Substitutions in a minibinder against a DUF5329 domain-containing protein

The binder, a helical protein of 75 residues, covers a mixed surface on its target, a DUF5329 domain-containing protein from Gammaproteobacteria. The site comprises a helical stretch bearing tyrosines and charged side chains, a loop with an exposed leucine, and a polar patch formed by strands and the turn between them.

Target sequence: MKTALVAWLVAFSVNAFASVHAEIDHLLYYVASTDCQYERNGSLHNGAEAVKHIQRKYDYYRDDIQSAEDFIAYSASKSALSGRYYWIHCDGQAPQKSQDWLSAELIRFRMAS

Starting binder sequence: PSAEFRREVAELVEIYKRAVRRELVRAGKYSDAEIDDLVARAEAYVRREAYENGVSVSSLADLDAPELIEYLLSQ

Modelled complex:
Amino acid sequence: MKTALVAWLVAFSVNAFASVHAEIDHLLYYVASTDCQYERNGSLHNGAEAVKHIQRKYDYYRDDIQSAEDFIAYSASKSALSGRYYWIHCDGQAPQKSQDWLSAELIRFRMAS
Amino acid sequence: PSAEFRREVAELVEIYKRAVRRELVRAGKYSDAEIDDLVARAEAYVRREAYENGVSVSSLADLDAPELIEYLLSQ
């Protein structure tokens, strides 16, 4: 009973860590593969450039990030330098904040998983 | 370099110094002396890139404060 319960709790904890890593990896892929333009401080970047920037901020904030929501807030939402929000510009769509764009994708990823 | 360029660099330096200090204070794991040193090194970096390496003010502004701190710590 207790041994089986402890094993179950350990397995559940490992799955939770794997789930958060999978979510963050998916969001990084989603940025890297986008055809949209990523706006930082008034400058436009393609997905490959944007993901490199987000990855560097992720590495800096690693100890502060315990969820995909934390990843979005710390790494991909706004400049710590200027305080300006990041935006995504997709053809045929109104610009939206990067945080909203990534949060919507996180929800879709969770629903499909 | 023009007077406008020097003014733009000075403005960017002040923005970086404030942002780097704020971020190091937030992190909560640096002494006042370490913070002062990293802020001074951030200023020196921005000035060196602008004046010695010809990096534009807009390109320097595209680097975020956490990214500069990570670079300085790796040196």
């Amino acid at each position: 009973m207790k041994t089986a319960l402890v094993a179950w709790l350990v397995a559940f904890s490992v799955n939770a860590f794997a789930s958060v890593h999978a979510e963050i990896d998916h969001l990084l892929y989603y940025v890297a593969s986008t055809d949209c333009q990523y706006e930082r401080n008034g400058s436009l970047h393609n997905g490959a450039e944007a993901v490199k920037h987000i990855q560097r901020k992720y590495d800096y904030y690693r100890d502060d990030i315990q969820s995909a929501e934390d990843f979005i807030a710390y790494s991909a939402s706004k400049s710590a330098l200027s305080g300006r929000y990041y935006w995504i510009h997709c053809d045929g769509q109104a610009p939206q904040k990067s945080q909203d764009w990534l949060s919507a994708e996180l929800i879709r990823f969770r629903m499909a998983s | 370099p023009s007077a406008e360029f020097r003014r733009e660099v000075a403005e960017l330096v002040e923005i970086y110094k404030r942002a780097v200090r704020r971020e190091l204070v937030r992190a909560g794991k640096y002494s006042d002396a370490e913070i002062d040193d990293l802020v001074a090194r951030a200023e020196a970096y921005v000035r060196r890139e602008a004046y010695e390496n010809g990096v534009s003010v807009s390109s320097l502004a595209d680097l975020d404060a956490p990214e500069l701190i990570e670079y300085l710590l790796s040196q």

At the start, binder helix 1 places I15, Y16 and A19 against target L81, and E23 and R26 near target Y60 and Y61. Helix 3 meets the polar patch through A61 and D62. Binder D64 lies in the loop that follows, and helix 4 lays P66, E67 and I69 along the target's helical stretch. Both chains have a D64.

All structures and binding outcomes here are computed, so they are plausible estimates rather than measurements.

Trial 1. I69E greatly reduces predicted binding relative to the starting design. Binder I69, in helix 4, rests against the ring of target Y60, and with glutamate there the binder cannot be placed reliably on the target. A charged group that prefers water is probably a poor replacement for a hydrocarbon at this contact.

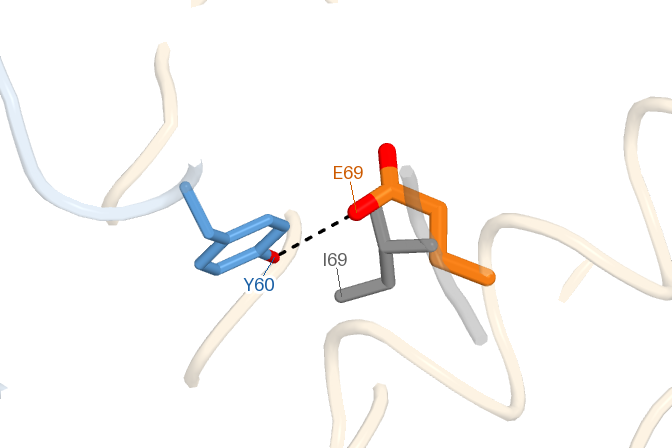
I69E beside target Y60, with the old side chain in gray, the new one in orange and the target residue in blue. Throughout, dashed lines are the polar contacts of just the one model drawn; the text follows the consensus of the predictions, so the two can differ.

Trial 2. Y16E + I69L makes a much poorer predicted binder than the start, with no dependable bound structure. The substitutions alter separate nonpolar contacts, those of binder Y16 with target L81 and binder I69 with target Y60. The first trades a ring for a charge and the second moves a branch point, so either could be responsible.

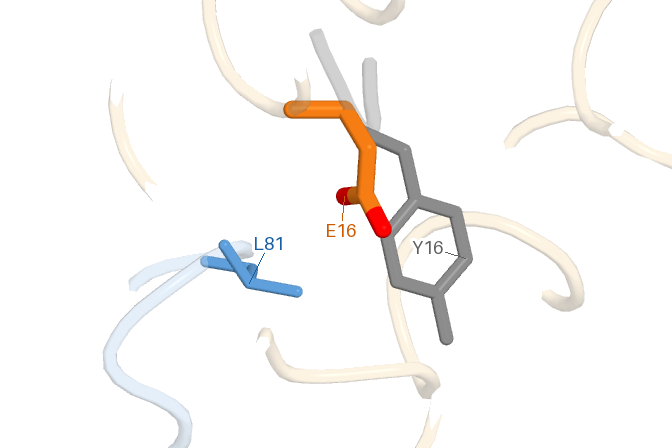
Y16E beside target L81.

Trial 3. Y16W + S58K brings a large predicted gain and becomes the running best. Tryptophan keeps the helix 1 contact with target L81 and offers it a broader ring. In helix 3, K58 grazes target S43, whereas serine had no consistent partner. Binder D62 also gains a backbone hydrogen bond to target R40. Better burial of the leucine and a longer reach toward the polar patch are both plausible causes.

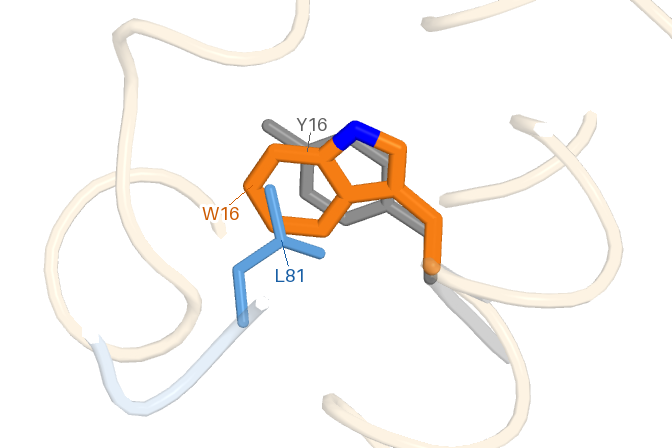
Y16W next to target L81.

Trial 4. E70M improves predicted binding and is carried forward with W16 and K58. The glutamate in helix 4 only brushes target Y60, while methionine lies against target R56, D59 and Y60. Its flexible, nonpolar chain probably fits the ring and the neighboring carbon atoms better, and it also removes a negative charge near target D59.

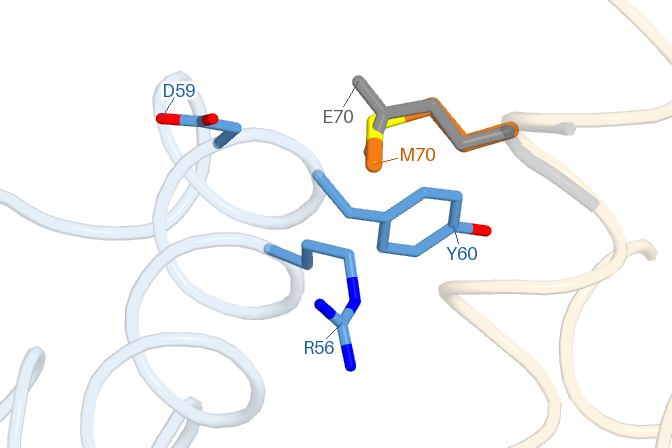
E70M with target R56, D59 and Y60.

Trial 5. R26M + K58M + P66I + E67V causes a large predicted loss, and no reliable complex is obtained. In the running best, binder R26 forms a salt bridge with target D64, K58 hydrogen-bonds to target S43, and E67 engages target H53 and R56. Nonpolar replacements cannot keep these bonds. Binder P66, which nestles against target K57, Y60 and Y61, changes shape too, so the loss has several possible sources.

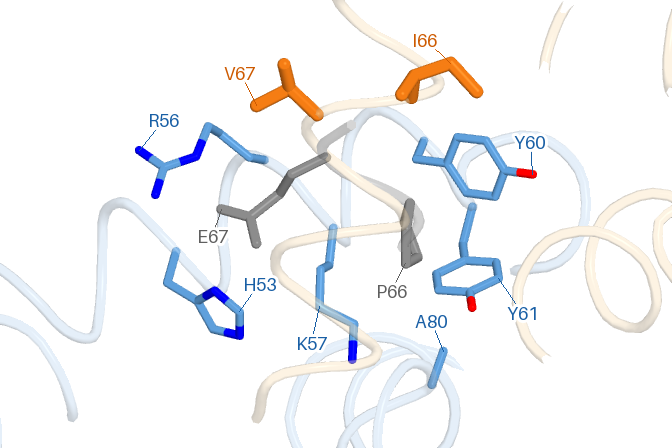
P66I + E67V laid onto the earlier design's pose, with target H53, R56, K57, Y60, Y61 and A80.

Trial 6. W16Y + E67L is expected to give a weaker binder than the running best. Tyrosine still touches target L81. Leucine at binder position 67 lies against target R56 and K57 but gives up the glutamate's salt bridge to R56 and hydrogen bond to target H53. Backbone hydrogen bonds to target R40 and N41 also disappear, although binder E23 and D62 form new bonds. The lost polar contacts may matter, but this trial alone cannot separate the substitutions.

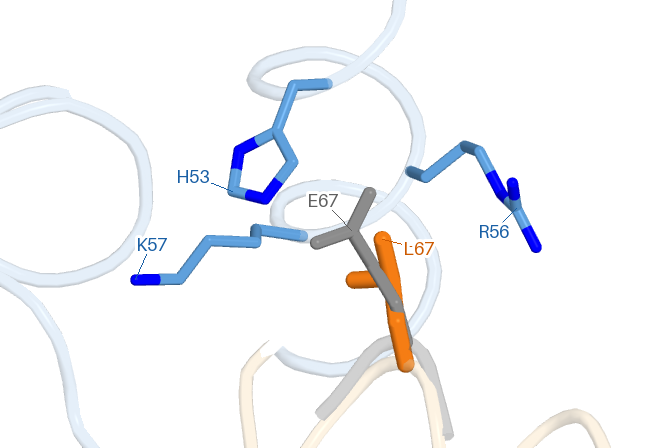
E67L with target H53, R56 and K57.

Trial 7. E23L + R26Q + A27I + A65L sharply reduces predicted binding and leaves the binder's placement uncertain. Binder position 23 can no longer hydrogen-bond to target Y60, and position 26 loses the charge that pairs with target D64. Binder A27 only skims target Y60, as A65 does target A80 and L81. Such light contact need not mean spare room, and the larger side chains may crowd the interface.

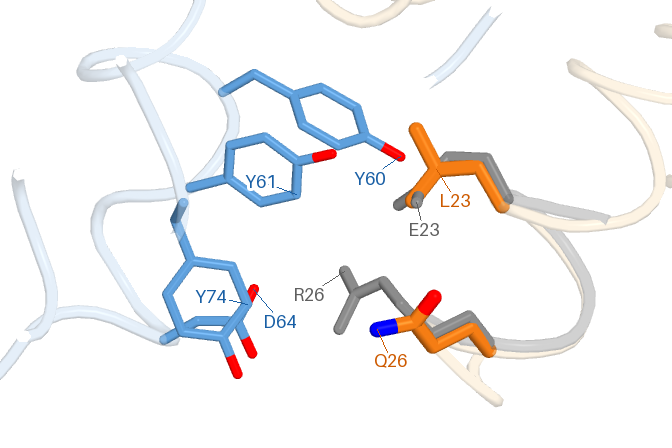
E23L + R26Q laid onto the earlier design's pose, with target Y60, Y61, D64 and Y74.

Trial 8. E23Q + A27G + A61L + P66L is a far poorer predicted binder, with no trustworthy bound arrangement. Beforehand, binder E23 and A27 lie by target Y60, the A61 backbone bonds to target N41, and P66 fits against target K57, Y60 and Y61. Glycine may loosen helix 1, and leucine lacks the rigid ring of proline near the start of helix 4, but neither explanation is tested alone.

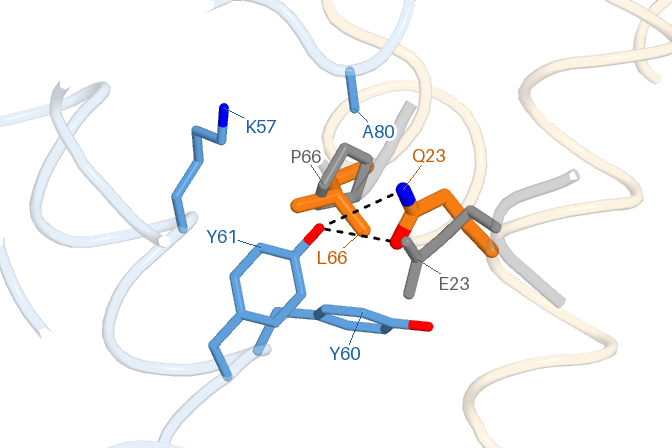
E23Q + P66L with target K57, Y60, Y61 and A80.

Trial 9. I15E + R26N leaves predicted binding about unchanged, and the running best is kept. Binder E15 still touches target L81, presumably through its carbon atoms. N26 loses the arginine's contact with target Y61 and its salt bridge to target D64, while binder E23 shifts from target Y60 to Y61 and A80. The salt bridge thus appears dispensable in this combination, although opposing effects could be cancelling.

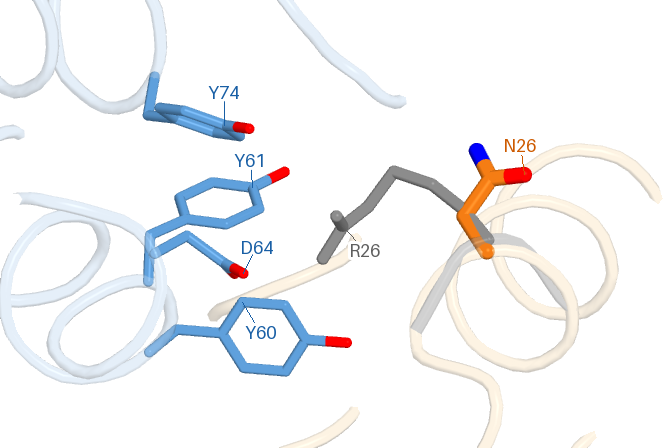
R26N with target Y60, Y61, D64 and Y74.

Trial 10. E67L, now on its own, reduces predicted binding. As in trial 6, leucine rests against target R56 and K57 in place of the polar bonds to target H53 and R56. Binder D64 and P66 also lose their packing against target K57, and D62 loses its backbone bond to target R40. In this background, an acid seems to suit the basic part of the target helix better than a hydrocarbon does.

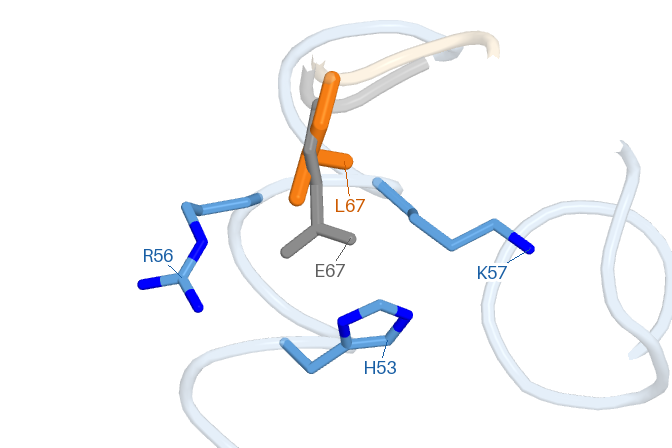
E67L beside target H53, R56 and K57.

Trial 11. I15M + R22M + D64L + P66V produces a large predicted loss, with no credible complex. Binder D64 normally pairs with target K57 and hydrogen-bonds to target S79, Y86 and the backbone of A80 and L81. Leucine can make none of these bonds, so it is a likely contributor. However, the variant also removes the bond from binder R22 to the target A80 backbone and alters the packing residues I15 and P66.

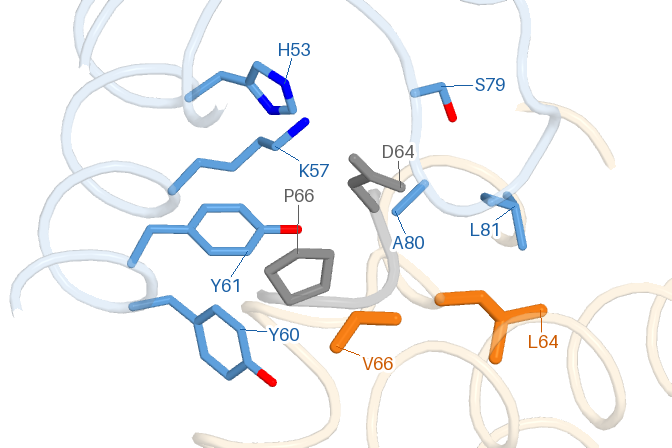
D64L + P66V laid onto the earlier design's pose, with target residues including K57, Y60, Y61, S79, A80 and L81.

Trial 12. I69V is expected to make a much weaker binder. Valine is only one carbon smaller than the isoleucine that meets target Y60, yet the binder no longer docks convincingly. Together with trial 1, this suggests that position 69 needs the right reach and shape as well as nonpolar character.

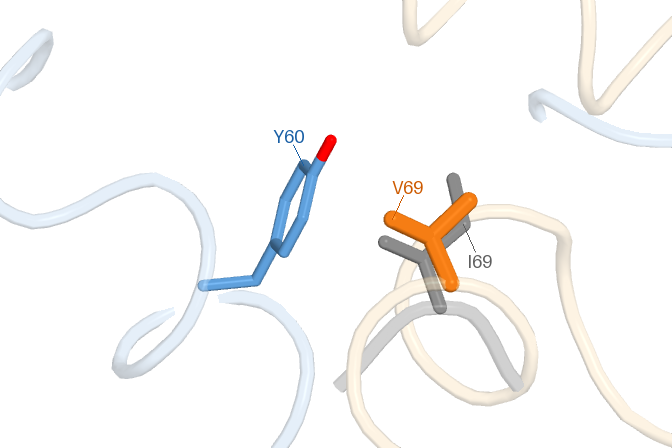
I69V beside target Y60.

Trial 13. A27K + D62N greatly reduces predicted binding. Unlike the lightly touching alanine, binder K27 lies against target Y60, bonds to its backbone and pairs with target D64. Binder N62 keeps the backbone bond to target R40 and still touches H45, but now hydrogen-bonds to target S43 instead of H45. Binder M70 loses contact with target R56. Removing a negative charge near target R40 may be costly, but the contacts do not explain so large a loss.

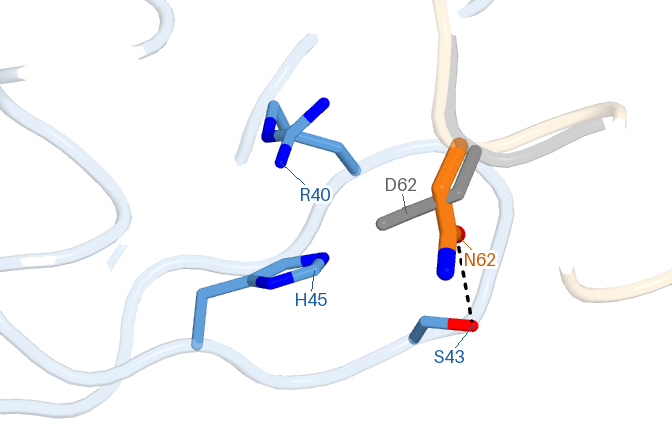
D62N with target R40, S43 and H45.

Trial 14. I15M + W16Y + E67L + L73R is a better predicted binder, and all four substitutions enter the running best. Binder M15 keeps the contact with target L81 and extends to S82. Y16 stays on target L81, L67 lies against target R56 and K57, and the backbone bond from binder D62 moves from target R40 to H53. Since W16Y + E67L is a predicted loss in trial 6, the reversal comes from adding I15M, L73R or both. Methionine's longer reach offers one explanation. Position 73 has no consistent target contact before or after, so any effect there is probably indirect.

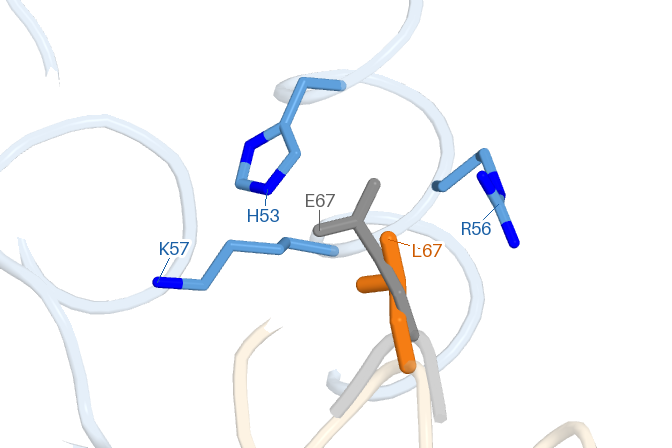
E67L near target H53, R56 and K57.

Trial 15. M15Y + K58R + D64L + I69L gives a large predicted loss, and the bound arrangement is unresolved. Binder positions 15 and 58 become bulkier beside target L81 and S43, respectively. D64L again removes the polar network around target K57 and the S79 to L81 loop, and I69L reshapes the contact with target Y60. These last two also appear in earlier large losses, which makes them suspects, though neither is tried alone.

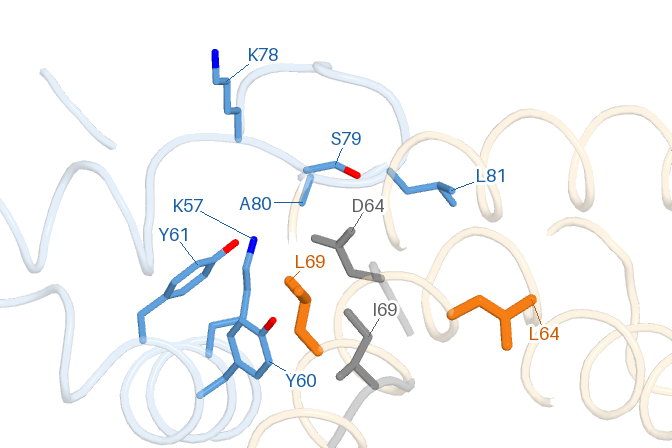
D64L + I69L laid onto the earlier design's pose, with target residues including K57, Y60, S79, A80 and L81.

Trial 16. D62H yields a poorer predicted binder and is not kept. In the running best, binder D62 forms a salt bridge with target R40 and a backbone hydrogen bond to target H53. Histidine instead bonds to target S43 and, through its backbone, to R40. Like the asparagine of trial 13, it lacks the negative charge that probably suits this position beside an arginine.

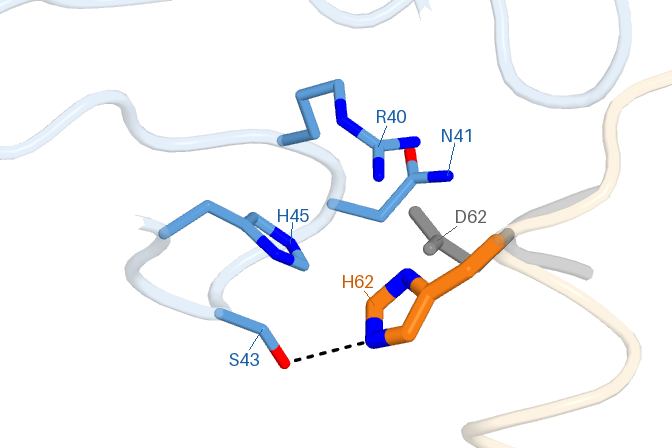
D62H with target R40, N41, S43 and H45.

The best design overall is that of trial 14. It differs from the start by I15M + S58K + E67L + E70M + L73R, has a confidently modelled interface, and is expected to be a much stronger binder.

Final binder sequence: PSAEFRREVAELVEMYKRAVRRELVRAGKYSDAEIDDLVARAEAYVRREAYENGVSVKSLADLDAPLLIMYLRSQ

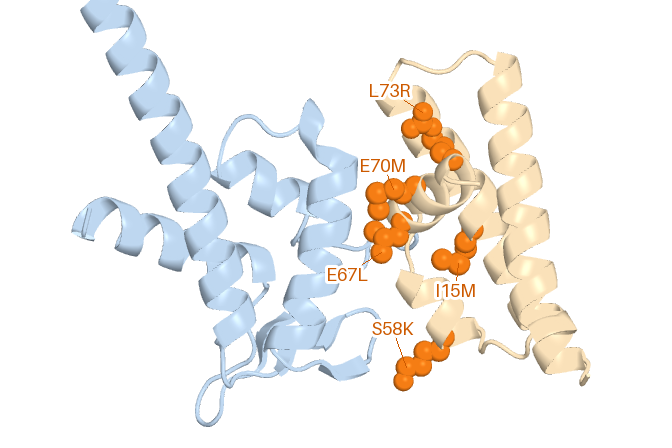
The final complex, with the target in pale blue, the binder in pale orange and the side chains that differ from the start as orange spheres.

Against this target, the predictions favor nonpolar packing around target Y60 and L81, supported by well-placed acids. At target Y60, they favor isoleucine at binder position 69 and methionine at 70, alongside the retained P66 and E23. At target L81, the best design uses M15, A19 and an aromatic residue at 16, where tyrosine and tryptophan each appear in improved variants. Aspartate is favored at binder position 62, beside target R40, and probably at 64, where it links target K57 to the leucine-bearing loop. Binder K58 and R22 add hydrogen bonds whose individual value is untested.

Binder positions 15 and 26 appear more tolerant, and position 67 depends on context: glutamate is preferred in the direct comparison, although the best design carries leucine. The predictions argue against shortening or charging I69 and against neutralizing D62. They also disfavor nonpolar replacements for binder D64 or P66, though that evidence comes only from variants with several substitutions.